# Substitutions in a helical minibinder against a plant RRM domain

A tyrosine on a target helix, its broad ring available for packing, was the most distinctive residue of the site. The target was an RNA recognition motif (RRM) domain-containing protein from Pentapetalae, and the binder was a 67-residue minibinder with two helices.

Target sequence: MTNSSVYVGNLHEGVNNRVLYDILIQAGYVIDLYIPYDMETNKHKGFAFVKYETKEIADYAVKLFSDIVILYEKTLKFAISRPMTTPNIPSRPSSNRRVYGK

Starting binder sequence: QAKFDFSDPIDRRFEEFLRRNNRALRKAFIELERSGSPEAKRTFDRLREEFKQALQEFLEEYLRRAQ

All structures and binding outcomes were computed, and none was checked by experiment.

Initially, binder helix 1 lay against that tyrosine, Y60, and against target D22, Q26, K63 and L64. Helix 2 ran from target K63 across a largely nonpolar surface that included F65, I68, I23, L71 and Y72. Each design was compared with its parent, the best design up to that point, and all substitutions were in the binder.

## The surface around target Y60 and L64

Design 1, D5L/L25F/L63I, was predicted to bind less strongly than the parent. Binder F25 reached target Y60 as well as L64, but binder R48 stopped packing against L64, possibly because the larger ring crowded the site. Position 5 stayed out of contact, and I63 retained target L71 and Y72.

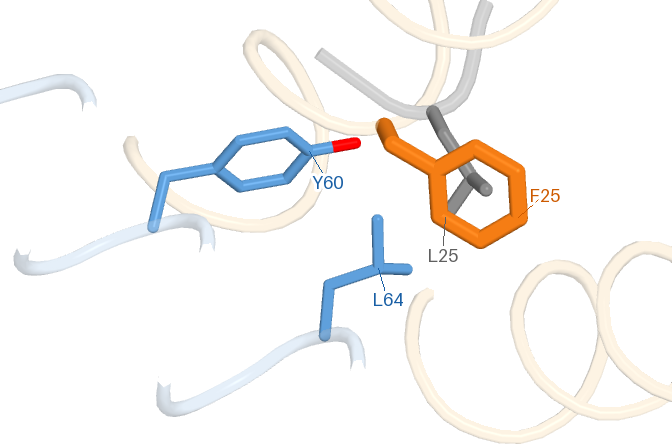
L25F beside target Y60 and L64, with the old side chain in gray, the new one in orange and target residues in blue. Throughout, dashed lines are the polar contacts of just the one model drawn; a bond that most other predictions lack is treated as absent in the text.

In design 2, S7L/R26L/K52A was roughly neutral for predicted binding, and the parent was kept. Binder L26 still rested on target Y60 and A52 on target I68, while position 7 had no lasting partner. Both contacts apparently relied on hydrocarbon rather than positive charge.

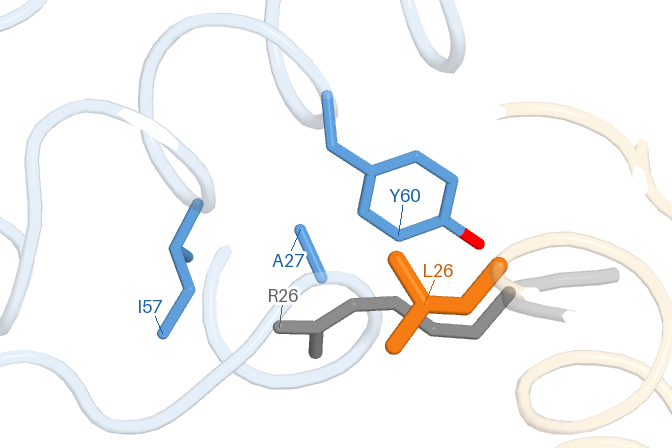
R26L with target A27, I57 and Y60.

L25E/R48P made design 3 likely a far poorer binder than the parent. No reliable binding pose emerged. Binder R48 had hydrogen-bonded to the backbone of target K63, L64 and S66; proline cannot donate such bonds and tends to disrupt helices. Glutamate also brought a charge where L25 had covered target L64.

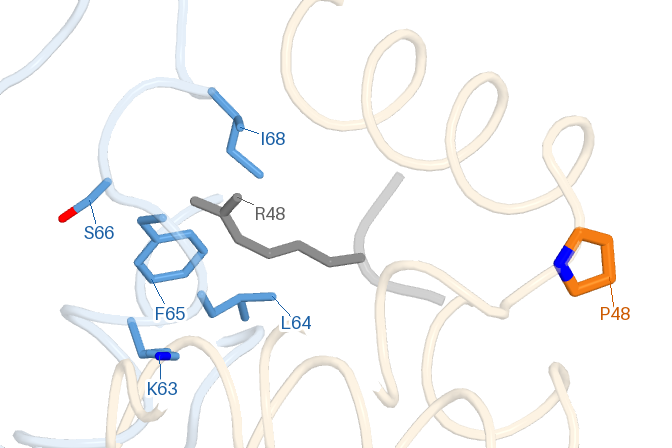
R48P laid onto the parent's pose, with target K63, L64, F65, S66 and I68.

Following K3Y/F4L/L25E in design 4, the modelled complex was less stable. Binder Y3 picked up target V99, and position 4 moved from target N17 to R18. E25 lay against target Y60 and L64, probably a poor setting for a carboxylate. The milder loss here suggested that proline had added to the damage in design 3.

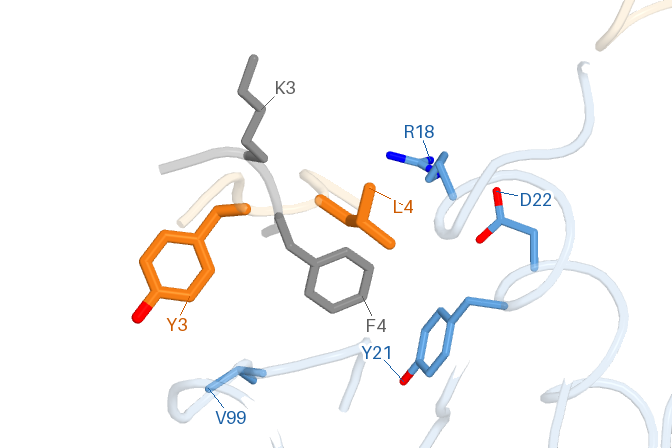
F4L and K3Y with target R18, Y21, D22 and V99, the parent laid onto the new pose.

## Target I23, I68 and the margins of the site

Design 5, L18F/R26L/L59I, registered a predicted improvement and became the parent. Each position kept its target partners: Q26 for F18, Y60 for L26, and I23 and L71 for I59. Elsewhere, binder I30 gained target E56 and binder Y62 gained target R18. Since R26L had appeared in a neutral design, a better fit at 18 or 59 was plausible, though neither was isolated.

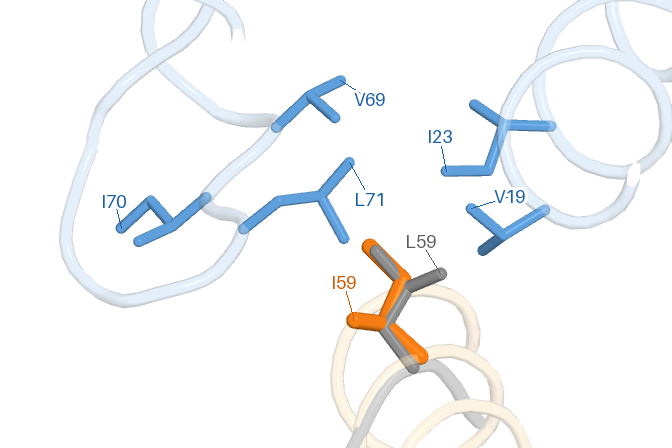
L59I among target V19, I23, V69, I70 and L71.

Design 6, K52A/A66V, was expected to bind about as strongly as the parent and was not retained. Alanine again preserved the contact with target I68, and binder position 66 remained outside the interface. The long lysine side chain therefore seemed dispensable.

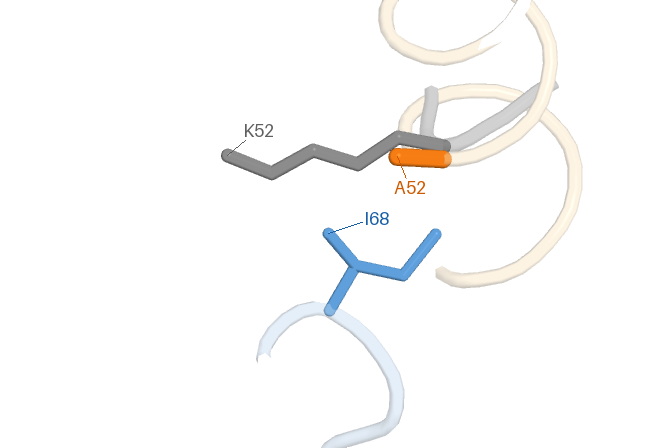
K52A beside target I68.

In design 7, K3M/L26K/L63V was essentially neutral for computed binding, leaving the parent in place. Binder K26 lay along target Y60 and hydrogen-bonded to the backbone of target A27, V63 kept target Y72, and M3 made no lasting contact. The new bond may have been offset by the packing that binder L25, F29 and I30 lost with target Y60, D59 and E56, respectively.

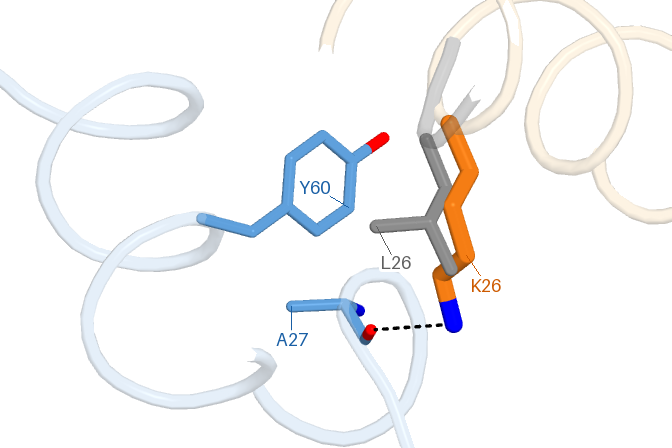
L26K with target A27 and Y60.

## The binder residues around target K63

D5E/F6L/F44H made design 8 likely a much poorer binder than the parent. Neither loop position held a steady contact before or after. Binder F44 had leaned on target K63, whereas H44 did not, and binder F29 lost target D59. The smaller, more polar histidine may have covered the lysine's hydrocarbon stem less well.

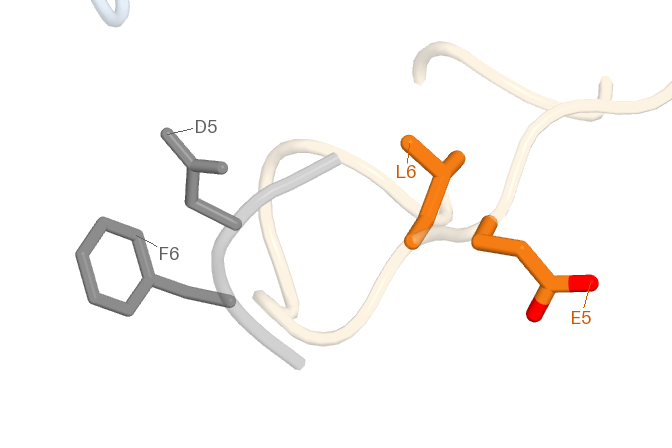
F6L and D5E, the parent laid onto the new pose, with no target residue close enough to be drawn.

Following F18Y/F29M/R48W in design 9, the complex was predicted to be far less stable. The binder could not be placed with confidence. In the parent, F18 had touched target Q26, F29 had spanned target D59, Y60 and K63, and R48 had bonded to the target backbone. Tryptophan was unlikely to reproduce those bonds, although the substitutions could not be judged separately.

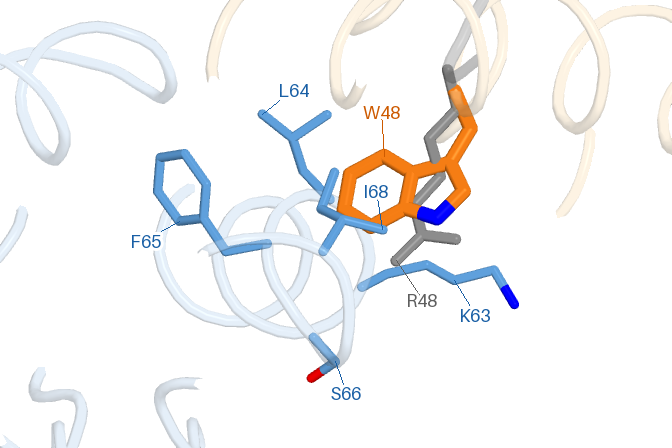
R48W laid onto the parent's pose, with target K63, L64, F65, S66 and I68.

Design 10, F18L/F44A/I59M, marked a large predicted regression. Its pose was too uncertain to assign contacts. F18L restored the starting residue opposite target Q26, alanine removed the ring beside target K63, and methionine put a flexible chain where isoleucine had met target I23 and L71. Loss of F44, shared with design 8, was a plausible contributor.

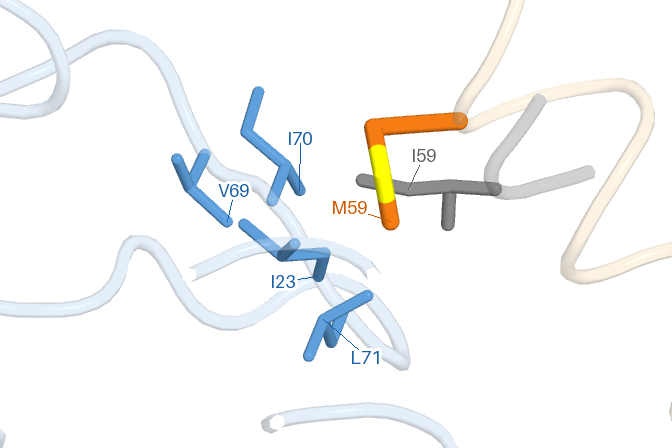
I59M with target I23, V69, I70 and L71.

Design 11, F6R/F29R/L63K, was predicted to bind far less strongly than the parent. Again, no dependable pose was found. Binder F6 had lacked a steady partner, but F29 and L63 had packed against surfaces that included target Y60 and Y72, respectively. Charged replacements probably suited these poorly, and R29 might also have been repelled by target K63.

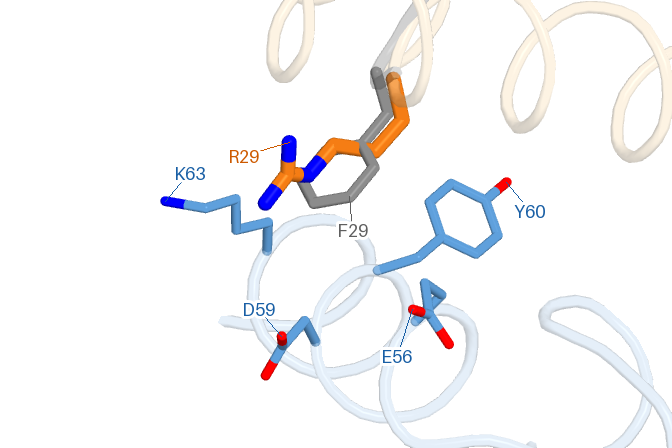
F29R with target E56, D59, Y60 and K63.

In design 12, L26F/F44S/L63K was a large loss for modelled binding. Binder F26 touched target E56 and Y60, but positions 44 and 63 let go of target K63 and Y72, and the binder shifted. New contacts, including a salt bridge from binder E33 to target K63, evidently did not compensate. As in designs 8 and 10, a steep decline accompanied removal of F44.

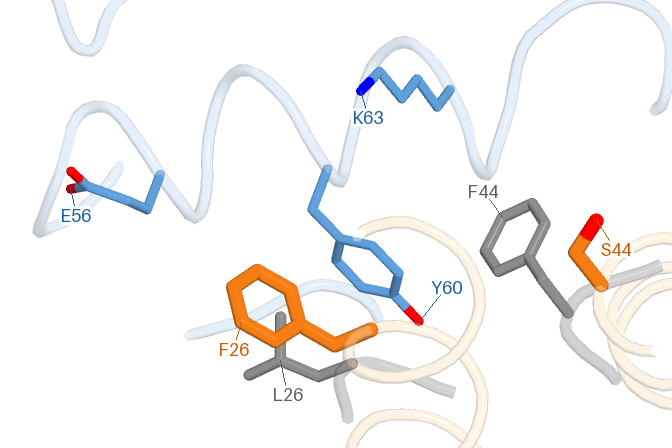
L26F and F44S with target E56, Y60 and K63.

## The flanks at target E56 and D22

N22H/I30R/K41Q made design 13 likely a better binder, and it became the parent. Binder H22 kept the hydrogen bond to the backbone of target Q26, while its packing moved to target A27. R30 preserved the packing on target E56 and added a salt bridge, and position 41 remained out of contact. Charge pairing offered a reasonable explanation, but I30R was not tested alone.

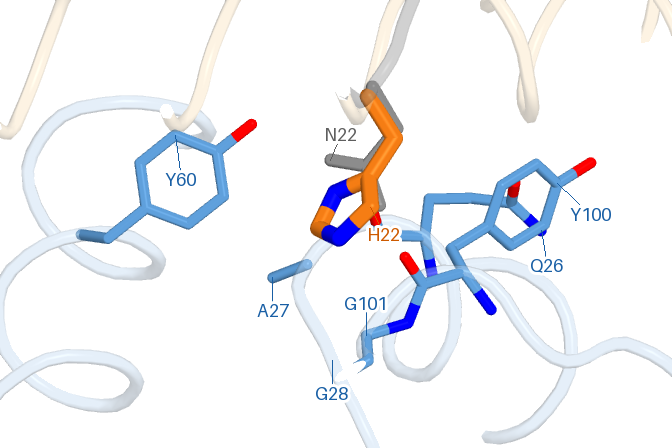
N22H with target residues including Q26, A27, G28 and Y60, the parent laid onto the new pose.

Following L32I/E33V/Y62L in design 14, the computed complex was more stable, and all three substitutions were carried forward. Binder Y62 had hydrogen-bonded to target N16 and touched V19, whereas L62 settled against target D22 and I23. Position 32 still only grazed target K63, and position 33 had no steady partner. Binder H22 and L63 gained packing while L55 lost some, so the helices may have seated differently.

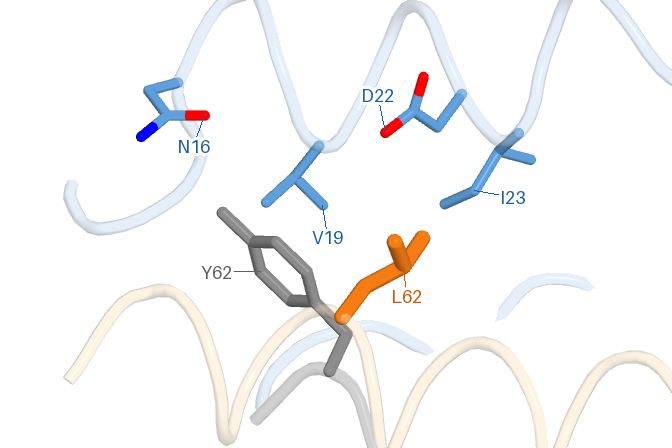
Y62L with target N16, V19, D22 and I23.

## The central patch and the binder's N-terminal loop

Design 15, F29M/F51Y/L63R, showed a steep predicted regression. Binder Y51 hydrogen-bonded to target Q26 and retained target L64, F65 and I68. However, M29 lost target D59, R63 lost target V19 and Y72, and binder L25 left target L64. Added hydrogen bonding apparently could not make up for the missing packing.

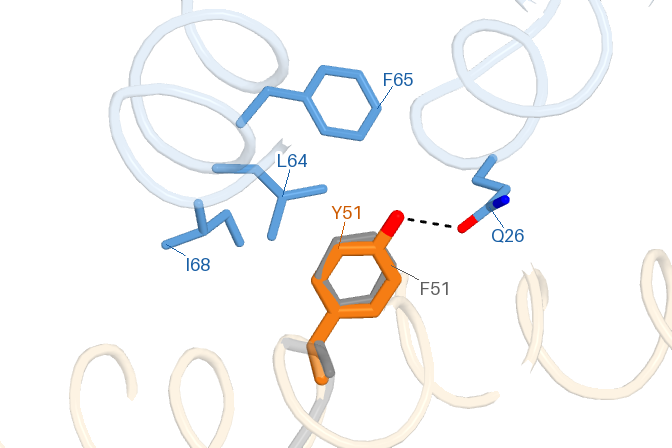
F51Y with target Q26, L64, F65 and I68.

Design 16, A2V/K3D/F6Y, was expected to bind about as strongly as the parent, which was kept. Binder A2 had brushed target Y21 and F6 had rested on target D22, but none of the new residues held a contact. These loop positions thus appeared to contribute little.

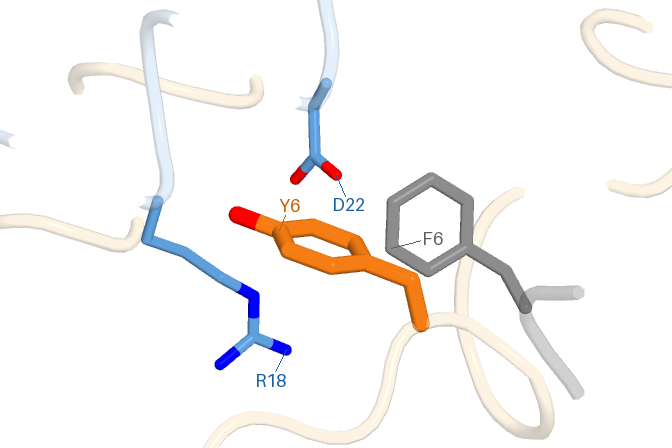
F6Y with target R18 and D22.

In design 17, L26I/F51M was a loss for predicted binding. Binder F51 had bridged target Q26, L64, F65 and I68, of which M51 kept only L64. I26 retained target Y60 but lost I57. A thin, flexible methionine probably filled the patch less well than a flat ring, though either substitution could have contributed.

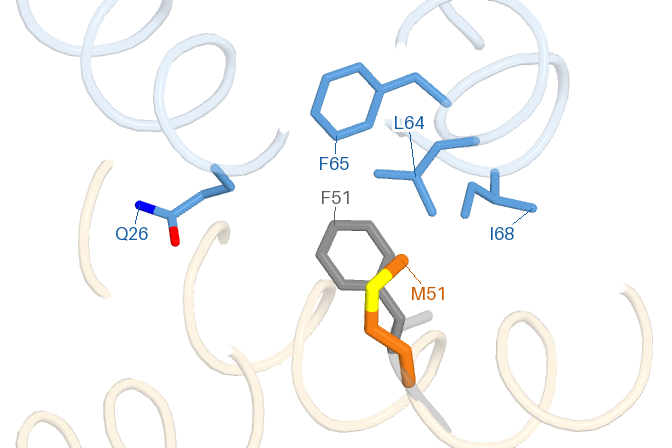
F51M with target Q26, L64, F65 and I68.

## Along binder helix 1

D11L/N21A made design 18 likely a better binder than the parent, which it replaced. Neither position steadily touched the target before or after. Binder H22 moved its hydrogen bond from the backbone of target Q26 to that of A27 and left target Y60. The contacts did not explain the gain; leucine and alanine favor helices more than aspartate and asparagine do, and may have steadied helix 1.

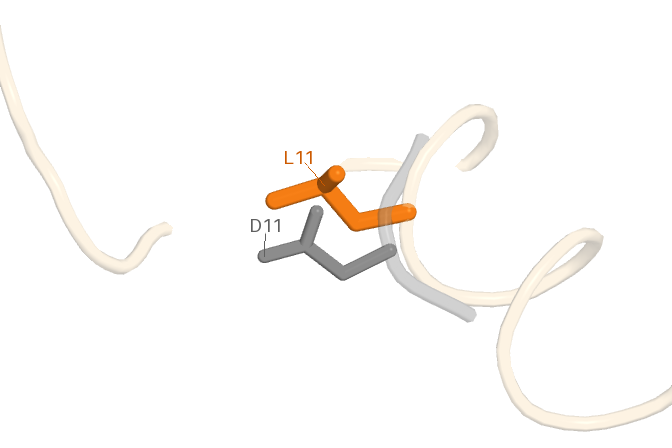
D11L, with no target residue close enough to be drawn.

Following L25M/R30Y/L62V in design 19, the modelled complex was much less stable. Binder M25 kept target Y60 and L64, Y30 touched target E56 without the salt bridge, and position 62 moved from target D22 to V19. The missing charge pair and the shorter, branched valine were both plausible causes, and a cost from methionine could not be excluded.

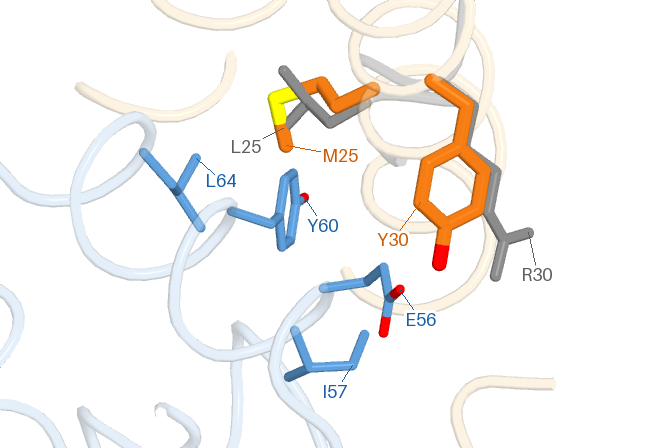
L25M and R30Y with target E56, I57, Y60 and L64.

## The interface as a whole

Design 18 was the best overall, with a confidently modelled interface and far better predicted binding than the start. It carried D11L/L18F/N21A/N22H/R26L/I30R/L32I/E33V/K41Q/L59I/Y62L.

Final binder sequence: QAKFDFSDPILRRFEEFFRRAHRALLKAFREIVRSGSPEAQRTFDRLREEFKQALQEFIEELLRRAQ

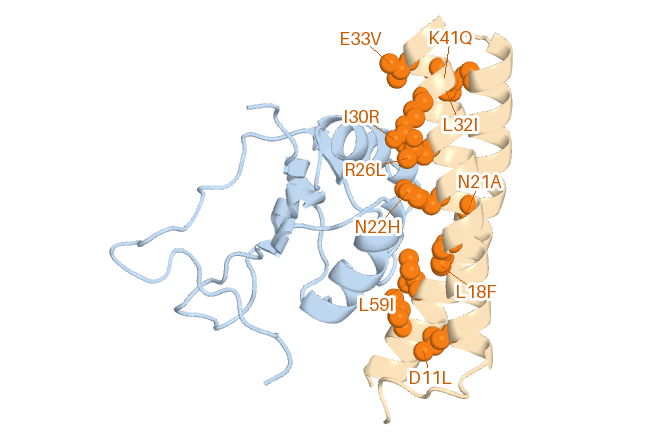
The final complex, with the target in pale blue, the binder in pale orange and side chains that differ from the start as orange spheres.

Because substitutions always came in groups, preferences at single positions remained inferences. The predictions favored a core of binder phenylalanines: F29 and F44 around target Y60 and K63, and F51 across target Q26, L64, F65 and I68. Beside these, they favored L25 over target Y60 and L64, and R48 bonded to the target backbone. Every design that replaced one of these residues was predicted to bind less well.

Around that core, the favored binder had F18 against target Q26, a hydrogen-bond donor at 22, a side chain with a hydrocarbon stretch at 26, and arginine at 30 opposite target E56. Aliphatic I59, L62 and L63 covered target V19, D22, I23, L71 and Y72, while helix-forming residues occupied 11 and 21. Position 52 and several loop positions tolerated change. The predictions argued against removing the core rings, replacing R48, placing charge at binder positions 25, 29 or 63, and giving up broad nonpolar packing for extra polar contacts.